A tryptophan on a surface loop stands out at this site on an MmcQ/YjbR family DNA-binding protein from Alphaproteobacteria. The binder is an antibody Fv. Nothing here is measured in a lab: structures and outcomes alike are computed predictions.

Target sequence: MSDVNSIFERLKLLAVQAGLPEVEQSTHYGTPALKVGGKAFVSVKNDETIVLAVPIDEKERLIEMAPDIYFQTDHYRGWPSLPVRIDEISDDELKMRLVAAWRFRAPKKLAATYQG

Starting binder: VH: DVQLQESGPSLVKPSQTLSLTCSVTGDPASIDVISWIRKFPGNRLEYMGYVNYLGIAEYNPSLKSRISITRDTSKNQYYLDLNSVTTEDTATYYCANMHLVYWGQGTLVTVSA VL: DIVLTQSPATLSVTPGNSVSLSCRASQSIDAMLHWYQQKSHESPRLLIKFASMSLSGIPSRFSGSGSGTDFTLSINSVETEDFGMYFCQQSDTDLLTFGGGTKLEIK

Predicted complex (target, then binder):
Amino acid sequence: MSDVNSIFERLKLLAVQAGLPEVEQSTHYGTPALKVGGKAFVSVKNDETIVLAVPIDEKERLIEMAPDIYFQTDHYRGWPSLPVRIDEISDDELKMRLVAAWRFRAPKKLAATYQG
Amino acid sequence: DVQLQESGPSLVKPSQTLSLTCSVTGDPASIDVISWIRKFPGNRLEYMGYVNYLGIAEYNPSLKSRISITRDTSKNQYYLDLNSVTTEDTATYYCANMHLVYWGQGTLVTVSA
Amino acid sequence: DIVLTQSPATLSVTPGNSVSLSCRASQSIDAMLHWYQQKSHESPRLLIKFASMSLSGIPSRFSGSGSGTDFTLSINSVETEDFGMYFCQQSDTDLLTFGGGTKLEIK
């Protein structure tokens, strides 16, 4: 049974396993978030959903390719934020998505140092 | 389609509490965060703060001693309370979604004796 | 606290001429800058998001540019319906801030 705290612990663990540097534990609009350079790259929306930072074009492709995992409501349409059904995504895929989200938000100099 | 509408008094006396309601219709389930913004007579906009779907709020530091933003999930309504108003609080008040794409029509509140 | 400084405060223009409105941020906000139009008796309307992305239904004469700290809204061939207030707004933080606005008025 997933709750916001257990989901956040899963995100923290995967970020550590991926070796992401300079990750800060914080909040985004009142919910738990991971940040880099002061920018949230993932947050826990609720006990079913996280929100990843994803470029708009890539977000639309992910929703088309894997709608059981990735979705959006009108709130997110046209914004680089991608809701994810946390119980439908594997740890391997979520780790890959976390790395991509981190690269998207990280300062360019920092992102260039990561070899993941 | 989500629609937002502000309601409340148009005239409030100094030292009273200004209380406004934002009603959400159309697609209320799509709203995670409601923000309050006001526009002063000189056309300056001020972001006042927000409340999220968990009832957690964050306020502009300039207002934090006087402001409360809350919600009633059963009514799809969001509330702004601003205590101890002065004439400097005369403004048009708006509610909006998180990204400030959907705005209410705005309600002018005049603080006058 | 991120401060947005808009200039000029007032811009008088004859319809048909082109104008540029400036917004400067007190620190880098990458492209997290948005432009709004507010006409008399209306709510603010989002024109441009993320510095340069036009919303659907916005006339092509509106365009945005910039990144980091310096941002510009350009209006080619101003039309009479374009007069009003223009605001920049940053979304790099949870507590949003607005610029002081530029009033576009008929010369």

Numbering runs sequentially along each chain. Binder residues carry HC or LC, for heavy or light chain, and unprefixed residues belong to the target. That tryptophan is W79, and both chains touch it. Each trial is compared with the reference, the best design so far, which is initially the starting binder.

## Trial 1: HC 99 and LC 31

Could HC H99F with LC A31G cost the binder some of its grip? No, the predicted grip stays about as before, and the reference stands.

In CDR-H3, HC H99 lies against H75 and W79. Phenylalanine keeps both contacts and reaches Y76, suggesting that another flat ring can fit among these aromatics. LC 31, in CDR-L1, has no lasting target contact either way.

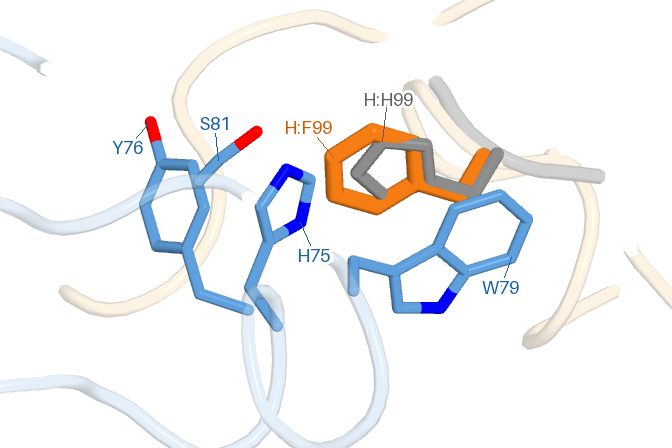
HC H99F beside H75, Y76 and W79, with the old side chain gray, the new one orange and target residues blue. Each close-up shows one of several predicted models, with close polar atoms joined by dashes; the text goes by what most predictions agree on, which may be fewer bonds.

## Trial 2: HC 53 and LC 49

What is the expected affinity change for HC Y53D with LC K49M? A large decrease.

HC Y53, in CDR-H2, rests against K45 and N46 and hydrogen-bonds to the K45 backbone. Aspartate trades this for a salt bridge to K45, while HC D32 loses its own bridge to that lysine. In the framework, methionine at LC 49 still touches G78 and W79 but lacks lysine's hydrogen bond to the G78 backbone. Either substitution could be responsible.

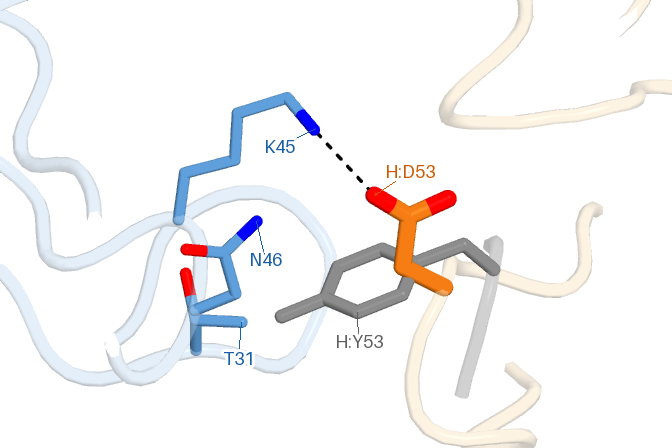
HC Y53D with target T31, K45 and N46.

## Trial 3: HC 99

Would HC H99I strengthen the binder's hold? No, it greatly weakens predicted binding.

Isoleucine still touches H75 and W79, but nearby HC V101 loses contact with W79. A branched side chain may fit this space less well than a flat ring and unsettle the loop.

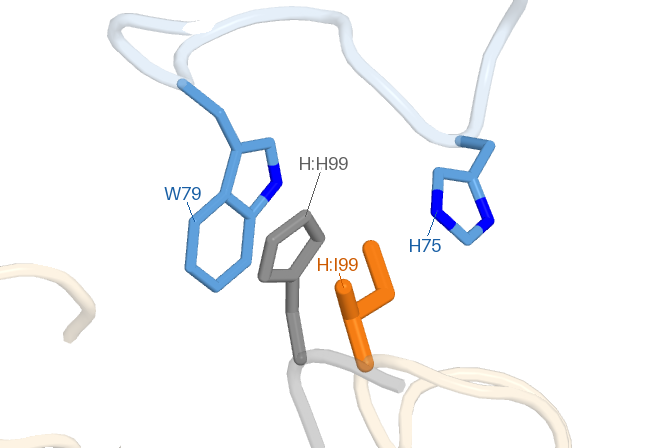
HC H99I with target H75 and W79.

## Trial 4: HC 52 and LC 94

Would the variant with HC N52F and LC D94M bind less well than the reference? Yes, far less well, by prediction.

HC N52 in CDR-H2 and LC D94 in CDR-L3 both hydrogen-bond to the Y29 backbone, and LC D94 also bonds to H28. Neither new side chain can replace those bonds. The variant has no reliable modelled position on the target, so its contacts cannot be read.

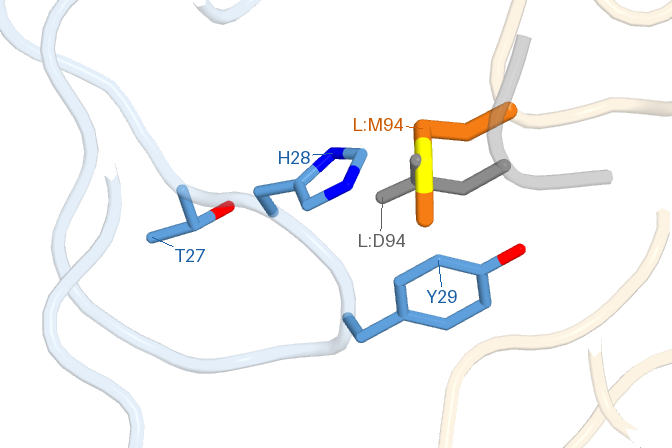
LC D94M with target T27, H28 and Y29.

## Trial 5: HC 53 and LC 94

Could HC Y53L with LC D94W loosen the grip? Yes, the modelled grip loosens.

Leucine touches K45 but gives up the backbone hydrogen bond and the N46 contact. Tryptophan, for all its size, only grazes Y29 and loses aspartate's hydrogen bonds. Both positions lose contacts, so the cost cannot be assigned to one.

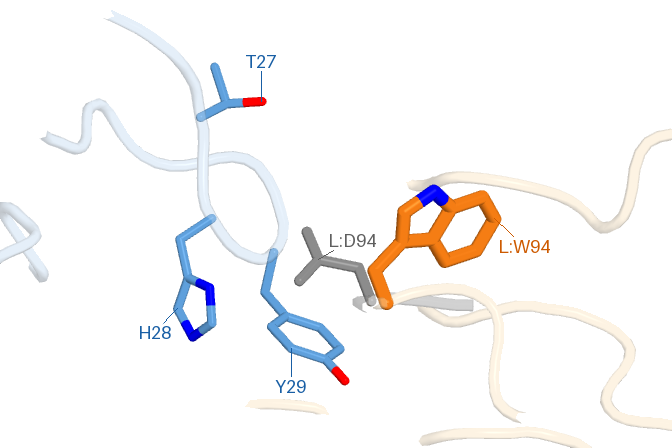
LC D94W with target T27, H28 and Y29.

## Trial 6: HC 101 and HC 102

What affinity change is expected from HC V101A with HC Y102L? A steep drop.

Alanine no longer reaches W79 as valine does, and HC 102 has no stable target contact before or after. Other CDR-H3 residues gain contacts, but HC D32 loses its bond to Y76 and HC Y53 its packing against K45 and N46. As in trial 3, a large loss accompanies HC 101 leaving W79, hinting that this contact matters.

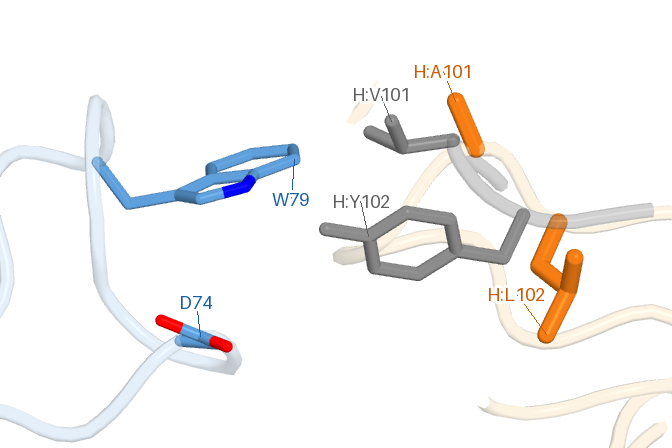
HC V101A and HC Y102L with target D74 and W79.

## Trial 7: LC 94

Would LC D94L strengthen binding? No, predicted binding stays roughly where it is, and the reference is unchanged.

Leucine keeps contact with Y29 while dropping the hydrogen bonds to H28 and the Y29 backbone. Those bonds therefore seem dispensable, at least with leucine here. This casts suspicion on the HC substitutions in trials 4 and 5, without settling either case.

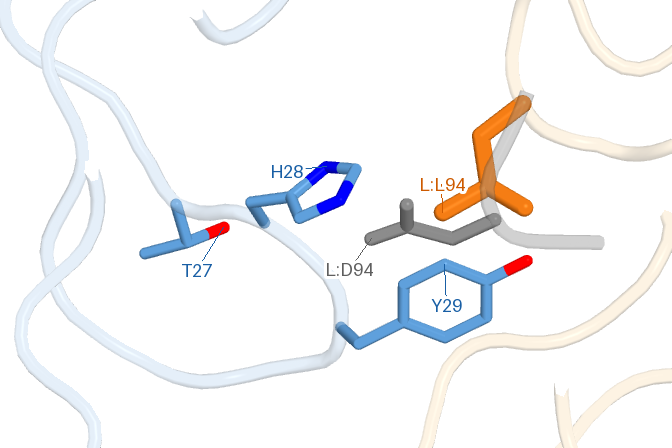
LC D94L with target T27, H28 and Y29.

## Trial 8: HC 53 and LC 94

Would HC Y53I with LC D94F bind less well than the reference? Yes, it is predicted to bind less well.

Isoleucine merely brushes K45 and N46, without tyrosine's hydrogen bond, and phenylalanine finds no lasting contact in place of aspartate's. Added hydrophobicity probably offers little when the side chains fail to settle against the target.

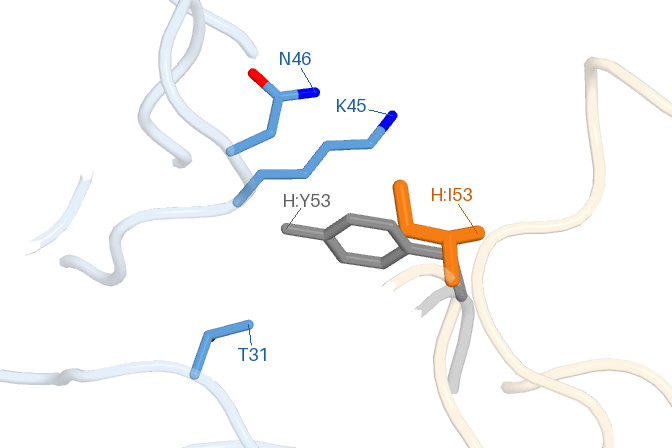
HC Y53I with target T31, K45 and N46.

## Trial 9: LC 30 and LC 94

Could LC D30G with LC D94S cost some grip? Yes, the computed grip weakens.

Glycine removes the CDR-L1 salt bridge to K39, and serine keeps none of aspartate's contacts with H28 and Y29. The lost charge pair is a plausible cause, though serine also lacks the Y29 contact that leucine preserves.

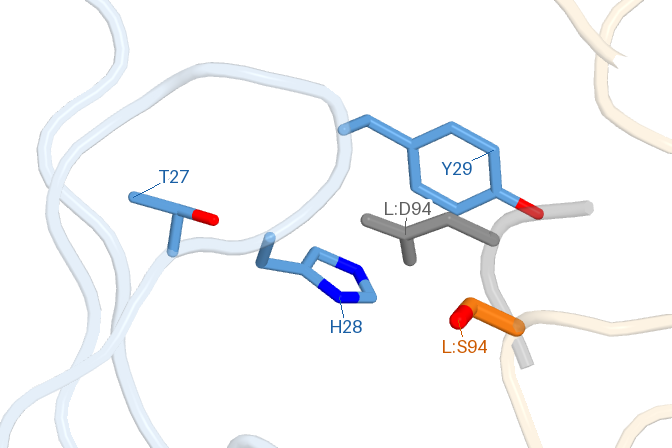
LC D94S with target T27, H28 and Y29.

## Trial 10: LC 32 and LC 34

What is the expected affinity change for LC M32F with LC H34Y? An increase, and this variant becomes the reference.

In CDR-L1, methionine has no steady partner, whereas phenylalanine meets F104 and R105 on a target helix. Its ring plausibly suits both an aromatic neighbor and arginine's flat end. LC 34 touches W79 as either residue. Elsewhere, HC E58 gains a hydrogen bond to T27, while HC D32 loses its bond to Y76 and HC Y53 its packing. Both substitutions carry forward.

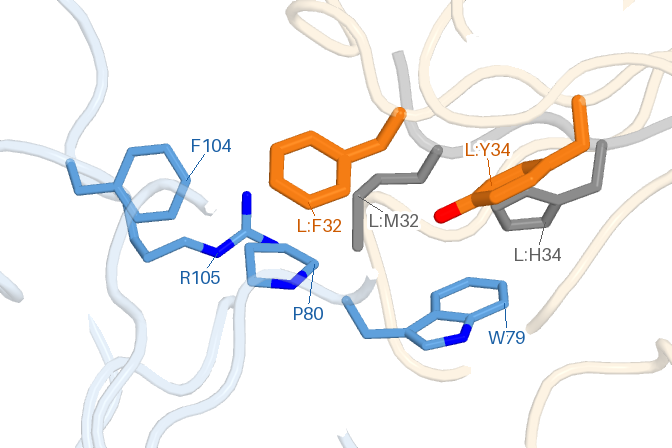
LC M32F and LC H34Y with target W79, P80, F104 and R105.

## Trial 11: HC 99

Would HC H99Y tighten the hold? No, it weakens the predicted hold.

In this reference histidine touches only W79, and tyrosine adds H75, so the contacts do not explain the decline. Phenylalanine is tolerated in trial 1, though in a different background, so perhaps the extra hydroxyl fits poorly.

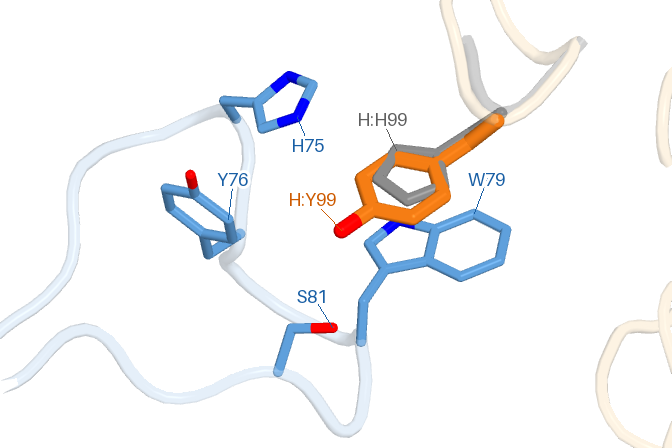
HC H99Y with target H75, Y76, W79 and S81.

## Trial 12: HC 98

Would the HC M98Q variant bind less well than the reference? No, it is predicted to bind better, and it becomes the reference.

This CDR-H3 position touches Y29 and H75 both before and after, so the contacts show no clear cause. Glutamine has about methionine's reach, and its polar tip may better suit these polar rings.

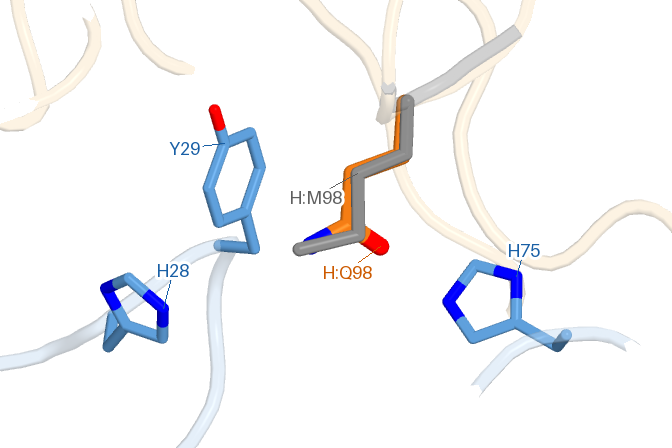
HC M98Q with target H28, Y29 and H75.

## Trial 13: HC 32 and LC 34

Could HC D32L with LC Y34H cost the binder some grip? No, the predicted grip tightens, and both substitutions enter the reference.

In CDR-H1, leucine exchanges aspartate's salt bridge to K45 for packing against H75, and HC Q98 now hydrogen-bonds to H75 too. LC 34 returns to its original histidine and only skims W79. Closer engagement of H75 may outweigh the salt bridge, though neither substitution is tested alone.

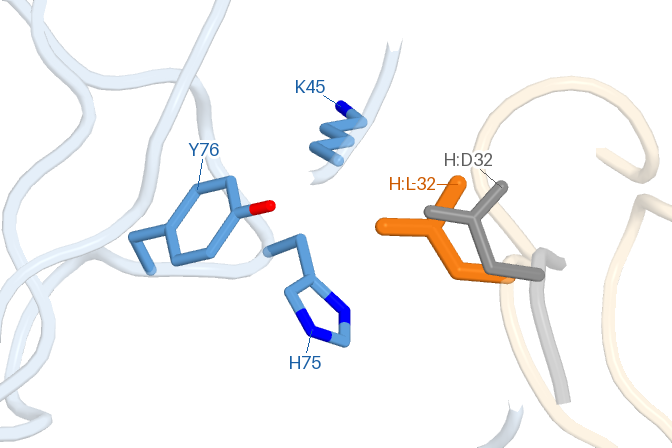
HC D32L with target K45, H75 and Y76.

## Trial 14: HC 33 and LC 91

What affinity change is expected for HC V33Y with LC S91G? A large decrease.

Tyrosine in CDR-H1 touches Y29 as valine does, but HC Q98 loses its own Y29 contact, possibly crowded out by the ring. Glycine removes serine's faint contact with R105 and may also make CDR-L3 more flexible.

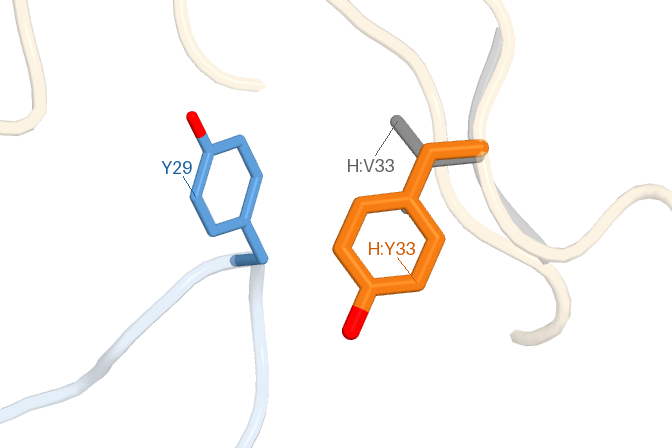
HC V33Y with target Y29.

## Trial 15: HC 53 and LC 92

Would HC Y53L with LC D92K strengthen the grip? No, the modelled grip is much weaker.

LC D92, in CDR-L3, forms salt bridges with K39 and R105. Lysine loses both, along with a backbone hydrogen bond to R105, and places a positive charge against K39. Leucine again loses the bond to the K45 backbone. Repulsion is a likely contributor, although the two effects are not separated.

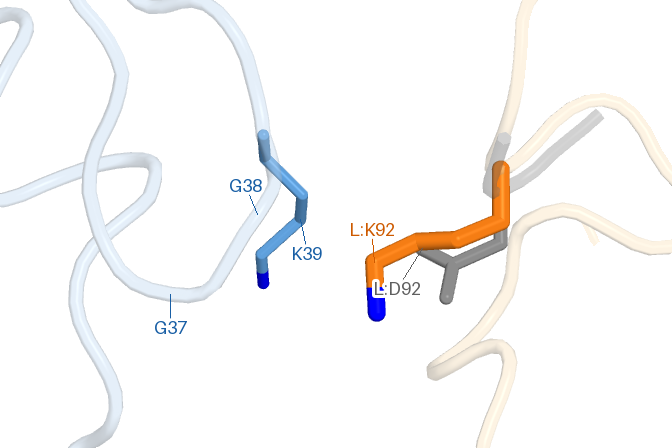
LC D92K with target G37, G38 and K39, the old binder laid onto the new pose.

## Trial 16: HC 99 and LC 32

Would HC H99V with LC F32K bind less well than the reference? Yes, the prediction is far worse.

Histidine touches H75 and W79, and phenylalanine here touches P80 and R105. The variant yields no trustworthy pose, so explanations are tentative. Valine is branched like the isoleucine of trial 3, and lysine could repel R105.

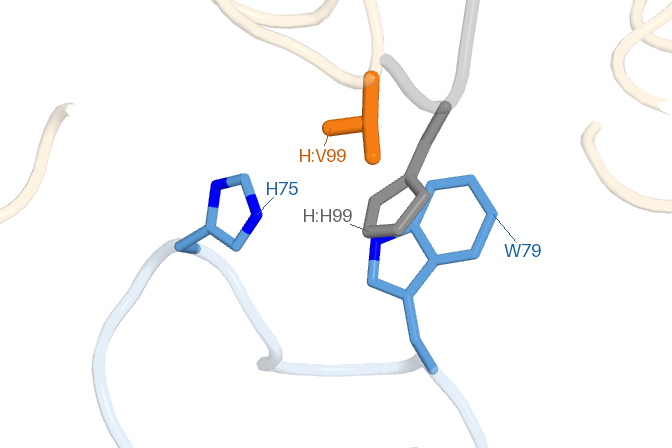
HC H99V with target H75 and W79.

## The resulting design

The best design comes from trial 13 and differs from the start by HC D32L, HC M98Q and LC M32F. It is predicted to bind far better, with a confidently modelled interface.

Final sequence: VH: DVQLQESGPSLVKPSQTLSLTCSVTGDPASILVISWIRKFPGNRLEYMGYVNYLGIAEYNPSLKSRISITRDTSKNQYYLDLNSVTTEDTATYYCANQHLVYWGQGTLVTVSA VL: DIVLTQSPATLSVTPGNSVSLSCRASQSIDAFLHWYQQKSHESPRLLIKFASMSLSGIPSRFSGSGSGTDFTLSINSVETEDFGMYFCQQSDTDLLTFGGGTKLEIK

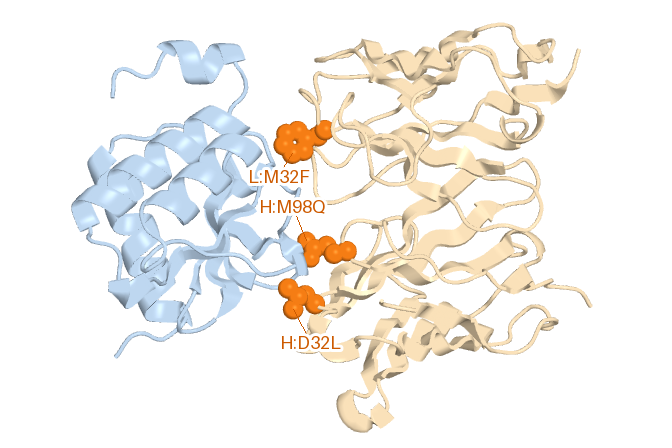
The whole final complex, with the target pale blue, the binder pale orange and side chains that differ from the start as orange spheres.

## What this target wants

The predictions favor close packing around W79, H75 and Y29. W79 is held by histidine at HC 99, valine at HC 101, phenylalanine at LC 50 and lysine at LC 49, which also bonds to the G78 backbone. H75 appears to suit leucine at HC 32 and glutamine at HC 98. The Y29 loop takes a compact valine at HC 33 and backbone hydrogen bonds from HC Y50 and HC N52.

Around this core, the favored design has aspartate at LC 92 between K39 and R105, phenylalanine at LC 32 against P80 and R105, and tyrosine at HC 53 bonding to the K45 backbone. LC 94 accepts aspartate or leucine.

The predictions argue directly against isoleucine or tyrosine at HC 99. On the less certain evidence of paired substitutions, they also disfavor positive charge near K39 and R105, bulky rings at HC 33 or HC 52, shortening HC V101, and replacing HC Y53.